# Tuning a Minibinder Against a Bacteroidota SET Domain Protein

The starting design was a 93-residue minibinder set against a SET domain-containing protein from Bacteroidota. All structures and binding effects were computed rather than measured, and may be mistaken.

Target sequence: MLSLPHLYVAPSDLGGRGVFTARSIPPETIIELAPVILLSAEDRVIIHETHLHDYYFQWDGNRAAIALGLGSIYNHANQANAAFKLDYEFKQIRFAAVCEISAGSEITVDYRLGAPDMKLWFTDES

Starting binder: SFDLEGLSLEEQIEKVKKEARDFAKELGGVSDENIEKLADVAAEGVKEWSKSKKNQSYELLFMLMSEQMLKEYGDNEELKELFKKFIEYLMSQ

Folding the sequences together gives this model.
Amino acid sequence: MLSLPHLYVAPSDLGGRGVFTARSIPPETIIELAPVILLSAEDRVIIHETHLHDYYFQWDGNRAAIALGLGSIYNHANQANAAFKLDYEFKQIRFAAVCEISAGSEITVDYRLGAPDMKLWFTDES
Amino acid sequence: SFDLEGLSLEEQIEKVKKEARDFAKELGGVSDENIEKLADVAAEGVKEWSKSKKNQSYELLFMLMSEQMLKEYGDNEELKELFKKFIEYLMSQ
Repeated sequence: MLSLPHLYVAPSDLGGRGVFTARSIPPETIIELAPVILLSAEDRVIIHETHLHDYYFQWDGNRAAIALGLGSIYNHANQANAAFKLDYEFKQIRFAAVCEISAGSEITVDYRLGAPDMKLWFTDES
Repeated sequence: SFDLEGLSLEEQIEKVKKEARDFAKELGGVSDENIEKLADVAAEGVKEWSKSKKNQSYELLFMLMSEQMLKEYGDNEELKELFKKFIEYLMSQ
């Protein structure tokens, strides 16, 4: 687990809570390596019927992941200042700045760039 | 192209139902009953997809539609084949 020392959680204008930085963050800086709790494909179906529908990331093999650390708190923005990448080998999510993030700013990601390699019940027939 | 961005939930539901109906009508040979079942499954998928905050990808949307399809009509082989063709069409957009 790795996290920058000047991250903090506060109320967000985007709703609820968000992750903020007390210091500026240069482009391409790793913000956090958040370990995940992995859930099977069957468990993903179950938690989607709970409040956890707000929090899980899509993993490979139709699995889900719940990020630890601050990983479940980052809010969405269409013009986000950070990005996430799934690290399947180390079972973590890497958050990194895509531009300079000013001191006092909320760190946001674009969740429309979602998980790769979805499998449907019929995709294995070809 | 298939794009739900910027639409309200109600608008997204109506758009996906229209896409399903238009697709089934162009394919041909699909009963009115199966056209509406396809549209309803697609709509339920959009409703479940709208709940997700950490994944707003169309991949999740298609997975949720697929889950709804199997839940409601898992024993209906004709409808499952229609659904497969519809999802392949949406992925090609």

A binder loop placed Lys54 against target Tyr55, Tyr56, Phe57 and Tyr111, while binder Gln56 paired backbones with that same Tyr111. Binder helix 2 met target His48 and His53, helix 3 lay across target Arg44, Met118 and Trp121, and helix 4 covered target Trp121 and Phe122. Each candidate was made from the template, the best design up to that point.

## 1. p.Lys51Gln + p.Glu88Leu

Predicted binding after p.Lys51Gln + p.Glu88Leu was reduced. In binder helix 2, Lys51 had rested against target His53 and made a backbone hydrogen bond to it, while Glu88 in helix 4 only grazed target Phe122. The candidate could not be placed reliably, so its contacts were unknown.

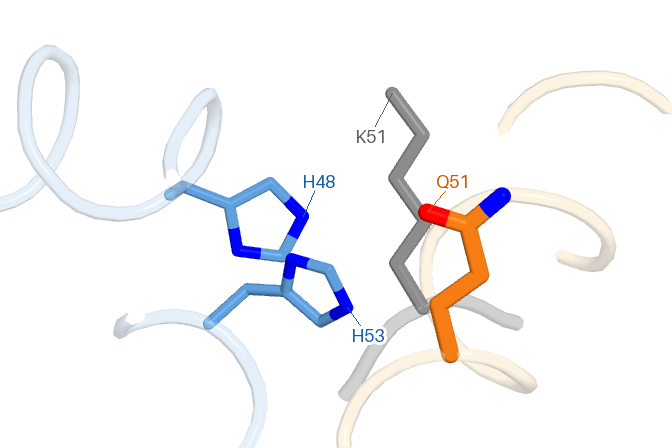
The p.Lys51Gln site, with the old side chain in gray, the new one in orange, and target His48 and His53 in blue. In every panel, a dashed line is a polar contact in that particular model; a bond that most other predictions lack is treated as absent in the text.

## 2. p.Lys54Tyr + p.Ser66Ala

The binder with p.Lys54Tyr + p.Ser66Ala was predicted to underperform the template. Binder Lys54 had hydrogen-bonded to the backbone of target Ser72 and Tyr74, and Ser66 in binder helix 3 had touched target Trp121. A rigid ring may copy lysine's flexible reach poorly, but no dependable structure emerged to test this.

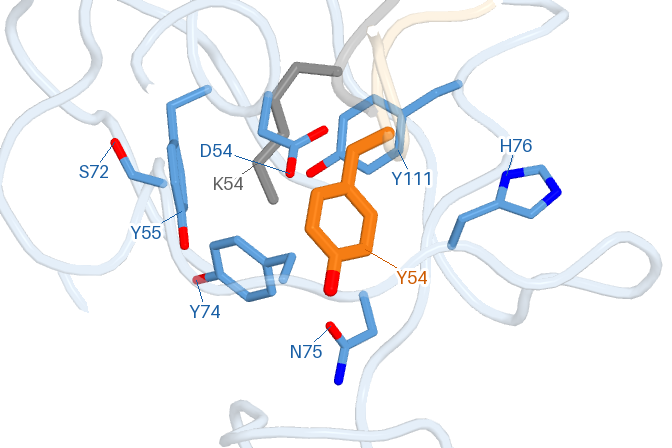
The p.Lys54Tyr site among target Asp54, Tyr55, Ser72, Tyr74 and Tyr111.

## 3. p.Glu5Ile + p.Phe62Met

When p.Glu5Ile + p.Phe62Met was introduced, modelled binding declined sharply. Isoleucine could not keep the salt bridge from binder loop residue Glu5 to target Arg112, and methionine replaced a helix 3 ring that had lain against target Met118. The new arrangement was uncertain, and neither mutation could be blamed alone.

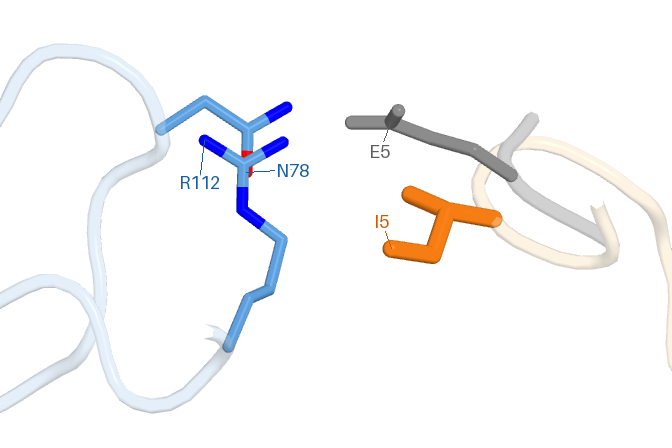
The p.Glu5Ile site, overlaid on the template's pose, near target Asn78 and Arg112.

## 4. p.Glu5Tyr

The p.Glu5Tyr variant was predicted to bind much worse. A neutral ring replaced the carboxylate paired with target Arg112, and no trustworthy placement was found. This template may have depended on that charge pair.

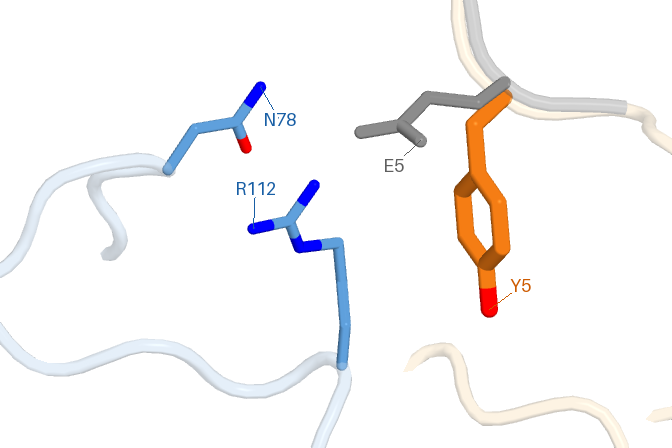
The p.Glu5Tyr site, overlaid on the template's pose, beside target Asn78 and Arg112.

## 5. p.Lys53Trp + p.Met63Tyr

Grafting p.Lys53Trp + p.Met63Tyr onto the template loosened its predicted grip. Binder loop residue Lys53 had formed a salt bridge with target Asp54, and Met63 in helix 3 had nestled among target Arg44, Gln58, Asn62 and Met118. Bulky rings may have fitted less readily than flexible chains, though the complex remained unresolved.

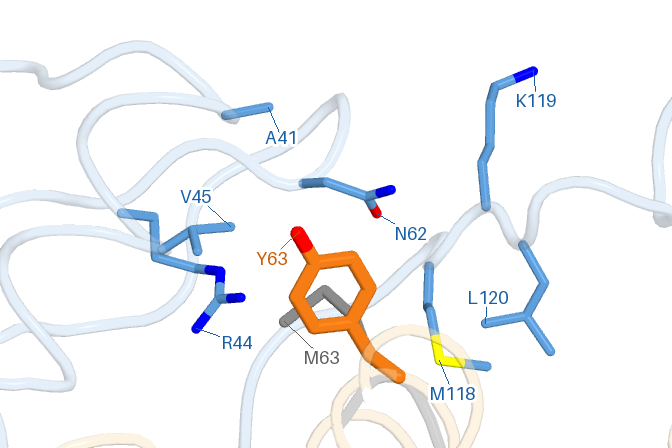
The p.Met63Tyr site, overlaid on the template's pose, among target Arg44, Asn62, Met118 and Leu120.

## 6. p.Lys51Trp + p.Glu67Ile

The computed affinity of p.Lys51Trp + p.Glu67Ile came out far behind the template's. Tryptophan replaced the lysine beside target His53, and isoleucine removed the helix 3 charge paired with target Arg44. Losing that salt bridge was a plausible cost, but the model was too uncertain to show new contacts.

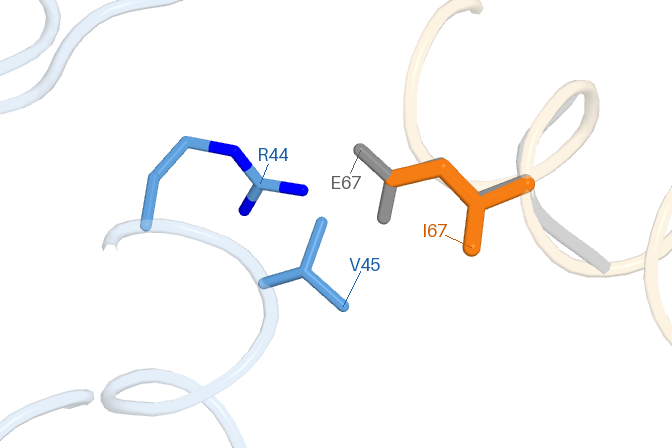
The p.Glu67Ile site, overlaid on the template's pose, near target Arg44 and Val45.

## 7. p.Lys54Asn + p.Ile87Phe

Binding after p.Lys54Asn + p.Ile87Phe was expected to be weaker. Asparagine may have been too short for lysine's hydrogen bonds to the target backbone, while phenylalanine enlarged a helix 4 side chain already touching target Phe122. No reliable geometry was available to check either idea.

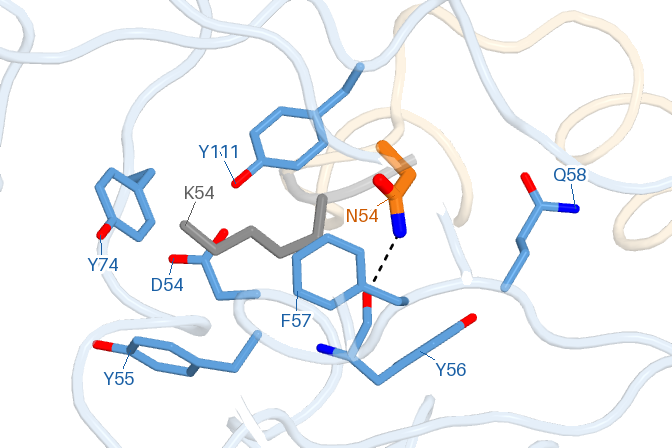
The p.Lys54Asn site among target Tyr55, Tyr56, Phe57, Tyr74 and Tyr111.

## 8. p.Glu5Gln + p.Lys51Ser

The binder with p.Glu5Gln + p.Lys51Ser fell short of the template in predicted binding. Glutamine kept glutamate's size without its charge attraction to target Arg112, and serine offered less surface to target His53. Either might have mattered, but the binder's position was unclear.

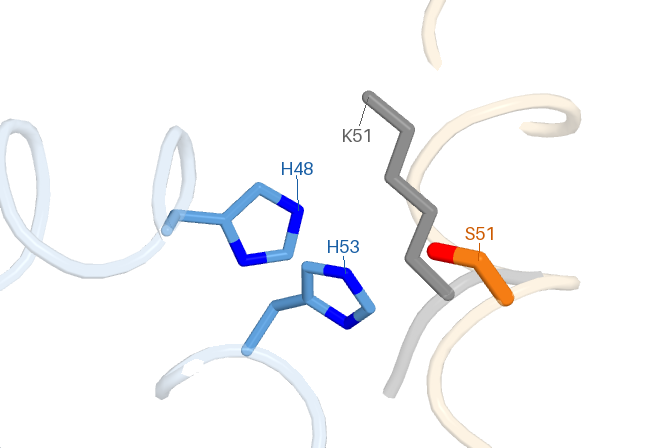
The p.Lys51Ser site, overlaid on the template's pose, near target His48 and His53.

## 9. p.Lys51Pro + p.Glu67Phe

When p.Lys51Pro + p.Glu67Phe was introduced, predicted binding fell steeply. Proline may have distorted binder helix 2 beside target His53, and phenylalanine could not form a salt bridge with target Arg44. No credible bound structure resulted.

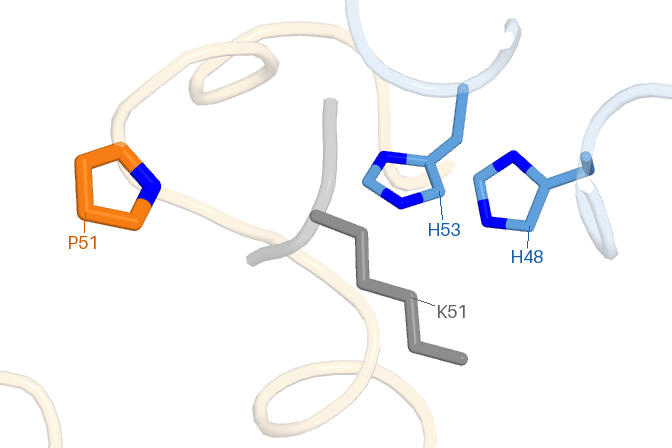
The p.Lys51Pro site, overlaid on the template's pose, beside target His48 and His53.

## 10. p.Lys51Tyr + p.Lys84His

The p.Lys51Tyr + p.Lys84His variant was modelled as binding far worse. Binder Lys51 had leaned on target His53, while Lys84 in helix 4 had touched target Phe122 and paired with target Glu125. Both flexible cations became largely neutral rings, whose contacts could not be established.

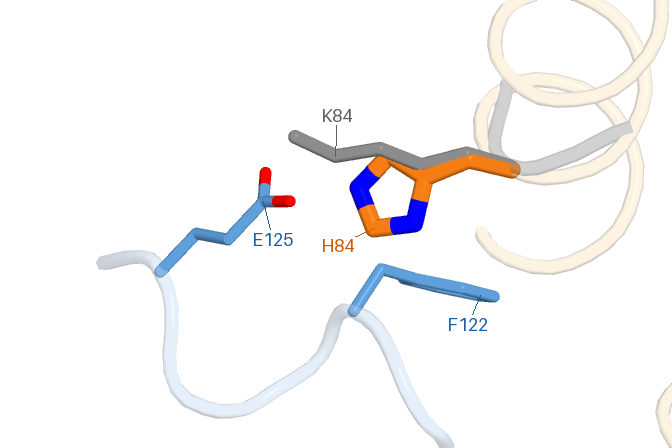
The p.Lys84His site, overlaid on the template's pose, near target Phe122 and Glu125.

## 11. p.Lys54Glu + p.Ser66Leu

Grafting p.Lys54Glu + p.Ser66Leu onto the template weakened its modelled hold. A carboxylate cannot donate the hydrogen bonds that lysine had offered the target backbone, and leucine may have crowded target Trp121. The placement was again doubtful, and the starting design remained the template.

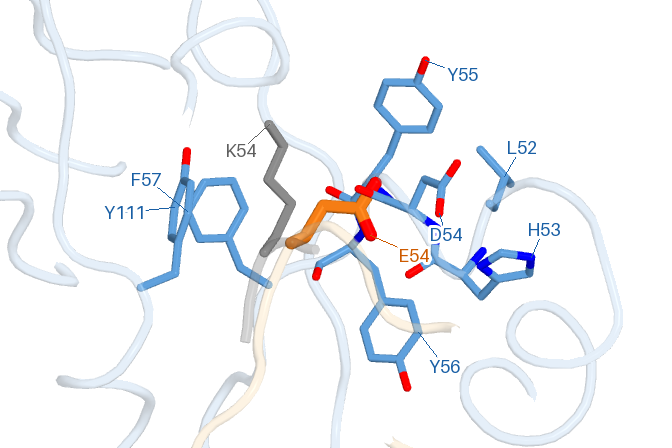
The p.Lys54Glu site, overlaid on the template's pose, among target Asp54, Tyr55, Tyr56, Phe57 and Tyr111.

## 12. p.Leu64Met + p.Phe83Val

The predicted affinity of p.Leu64Met + p.Phe83Val came out far ahead. In binder helix 3, Met64 touched target His48 as leucine had. In helix 4, Val83 kept contact with target Trp121 but lost target Phe122, against which binder Glu88 now settled. The salt bridges from binder Lys53 and Lys84 disappeared.

These contacts did not explain so large a gain, although flexible methionine may have fitted the histidine better. Both mutations were carried forward.

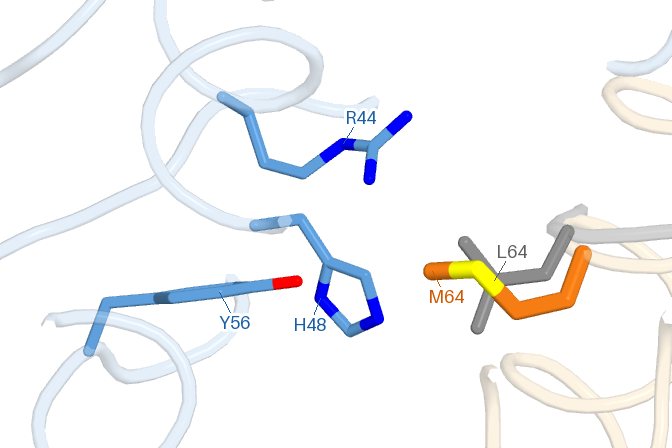
The p.Leu64Met site beside target Arg44, His48 and Tyr56.

## 13. p.Glu5Tyr

Predicted binding after p.Glu5Tyr was improved, and the mutation was kept. In this template, binder Glu5 had hydrogen-bonded to target Asn78 and paired with target Arg112. Tyrosine instead lay against the arginine, whose flat, charged group can suit an aromatic ring. Binder Lys53 also gained a backbone hydrogen bond with target His53.

The same mutation had fared very badly in candidate 4, so its value apparently depended on the intervening changes at binder positions 64 and 83.

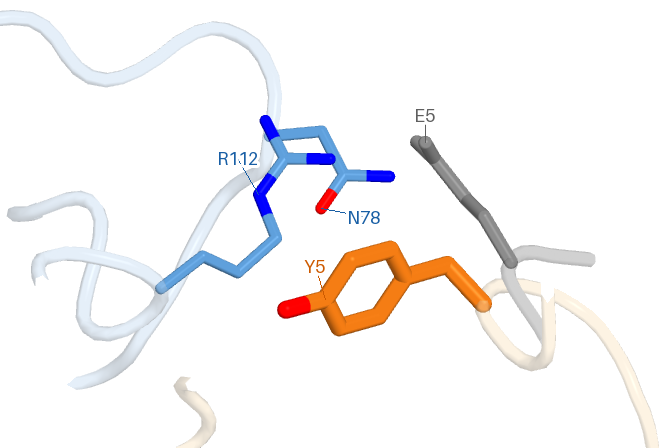
The p.Glu5Tyr site with target Asn78 and Arg112.

## 14. p.Lys53Phe + p.Lys84Tyr

The binder with p.Lys53Phe + p.Lys84Tyr was predicted to underperform the template by a wide margin. Binder Phe53 kept lysine's contacts and added target Asn75, His76 and Tyr111. Binder Tyr84 reached target Trp121 as well as Phe122, and binder Met91 also met the latter.

However, binder Met63 lost target Arg44 and Met118, and binder Lys80 lost target Trp121. The rings may have gained local packing at the expense of the wider fit. Neither was kept.

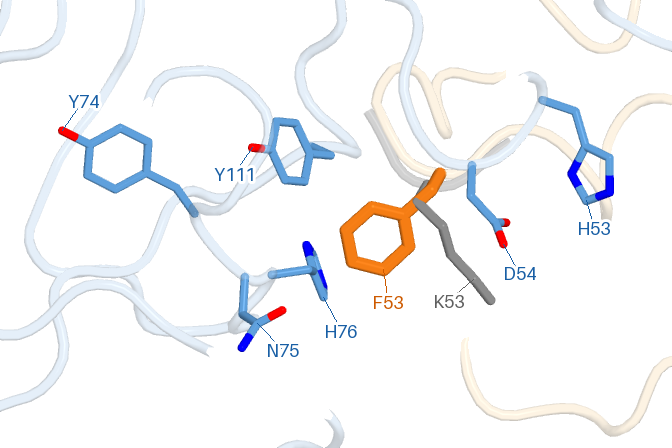
The p.Lys53Phe site among target His53, Asp54, Asn75, His76 and Tyr111.

## 15. p.Leu60Phe + p.Val83Phe

When p.Leu60Phe + p.Val83Phe was introduced, computed binding improved. In binder helix 3, Leu60 had only brushed target Gln58, whereas Phe60 lay against target His48, Tyr56 and Gln58. Restoring binder Phe83 recovered its contact with target Phe122.

Binder Asn55 gained a hydrogen bond to the backbone of target Tyr56 and contact with target Phe57. Target His48 exchanged packing with binder Glu48 and Lys51 for a new hydrogen bond with that glutamate, and binder Lys53 lost its backbone bond. Both rings plausibly filled space beside aromatic neighbours, though their contributions were not separated. Both entered the template.

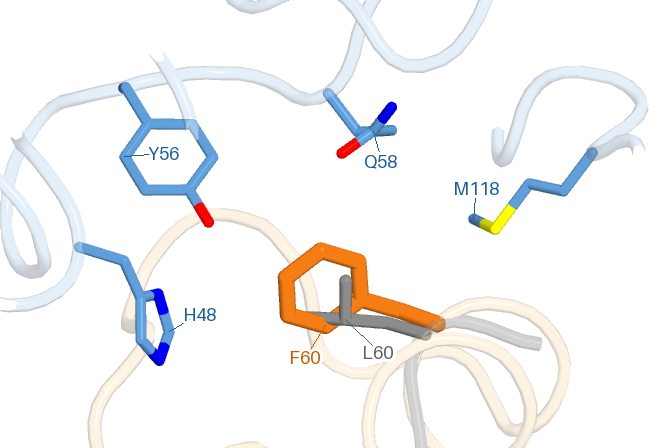
The p.Leu60Phe site among target His48, Tyr56, Gln58 and Met118.

## 16. p.Lys54Tyr + p.Phe60Leu

The p.Lys54Tyr + p.Phe60Leu variant was predicted to bind far worse and was set aside. Binder Tyr54 kept lysine's packing partners and its bond to the backbone of target Ser72, but touched target Asp54 instead of hydrogen-bonding to it. Binder Leu60 merely skimmed target Gln58 and Met118, and binder Met63 lost target Leu120. The missing hydrogen bond and the space vacated by phenylalanine may both have contributed.

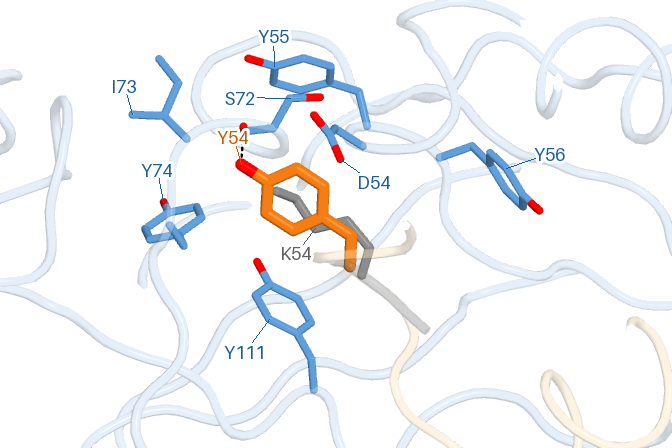
The p.Lys54Tyr site with target Asp54, Tyr55, Tyr56, Ser72 and Tyr111.

## What the predictions favored

The best design was candidate 15, carrying p.Glu5Tyr + p.Leu60Phe + p.Leu64Met relative to the start. It had a confidently modelled interface and was predicted to bind far better than the starting design.

Final binder: SFDLYGLSLEEQIEKVKKEARDFAKELGGVSDENIEKLADVAAEGVKEWSKSKKNQSYEFLFMMMSEQMLKEYGDNEELKELFKKFIEYLMSQ

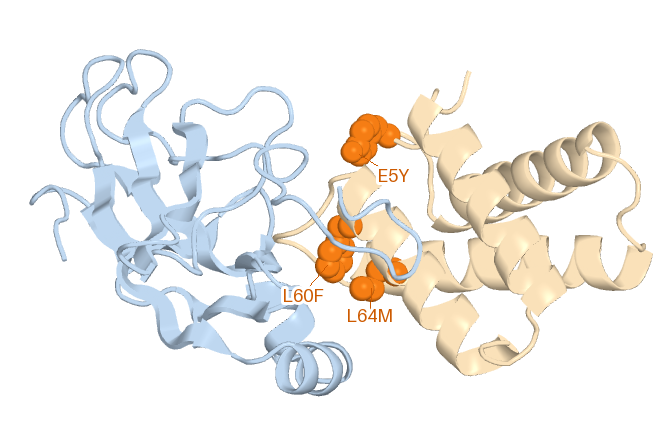
The whole final complex, with the target pale blue, the binder pale orange, and side chains differing from the start as orange spheres.

The predictions favored a long, positive hydrogen-bond donor at binder position 54, where lysine reached among target aromatics to backbone groups, supported by binder Asn55 and Gln56. On binder helix 3, they favored aromatic Phe60 beside target His48 and Tyr56, flexible methionines at 63 and 64, and acidic Glu67 opposite target Arg44. On helix 4, hydrophobic Phe83 and Ile87 covered the target's Trp121 and Phe122 patch, though valine also served at 83. Binder Tyr5 suited target Arg112 only after other positions had changed.

The predictions disfavored candidates that replaced binder Lys51, Lys54 or Glu67, or put rings at binder positions 53, 63, 84 or 87. Those mutations all came in pairs, so each individual warning remained an inference.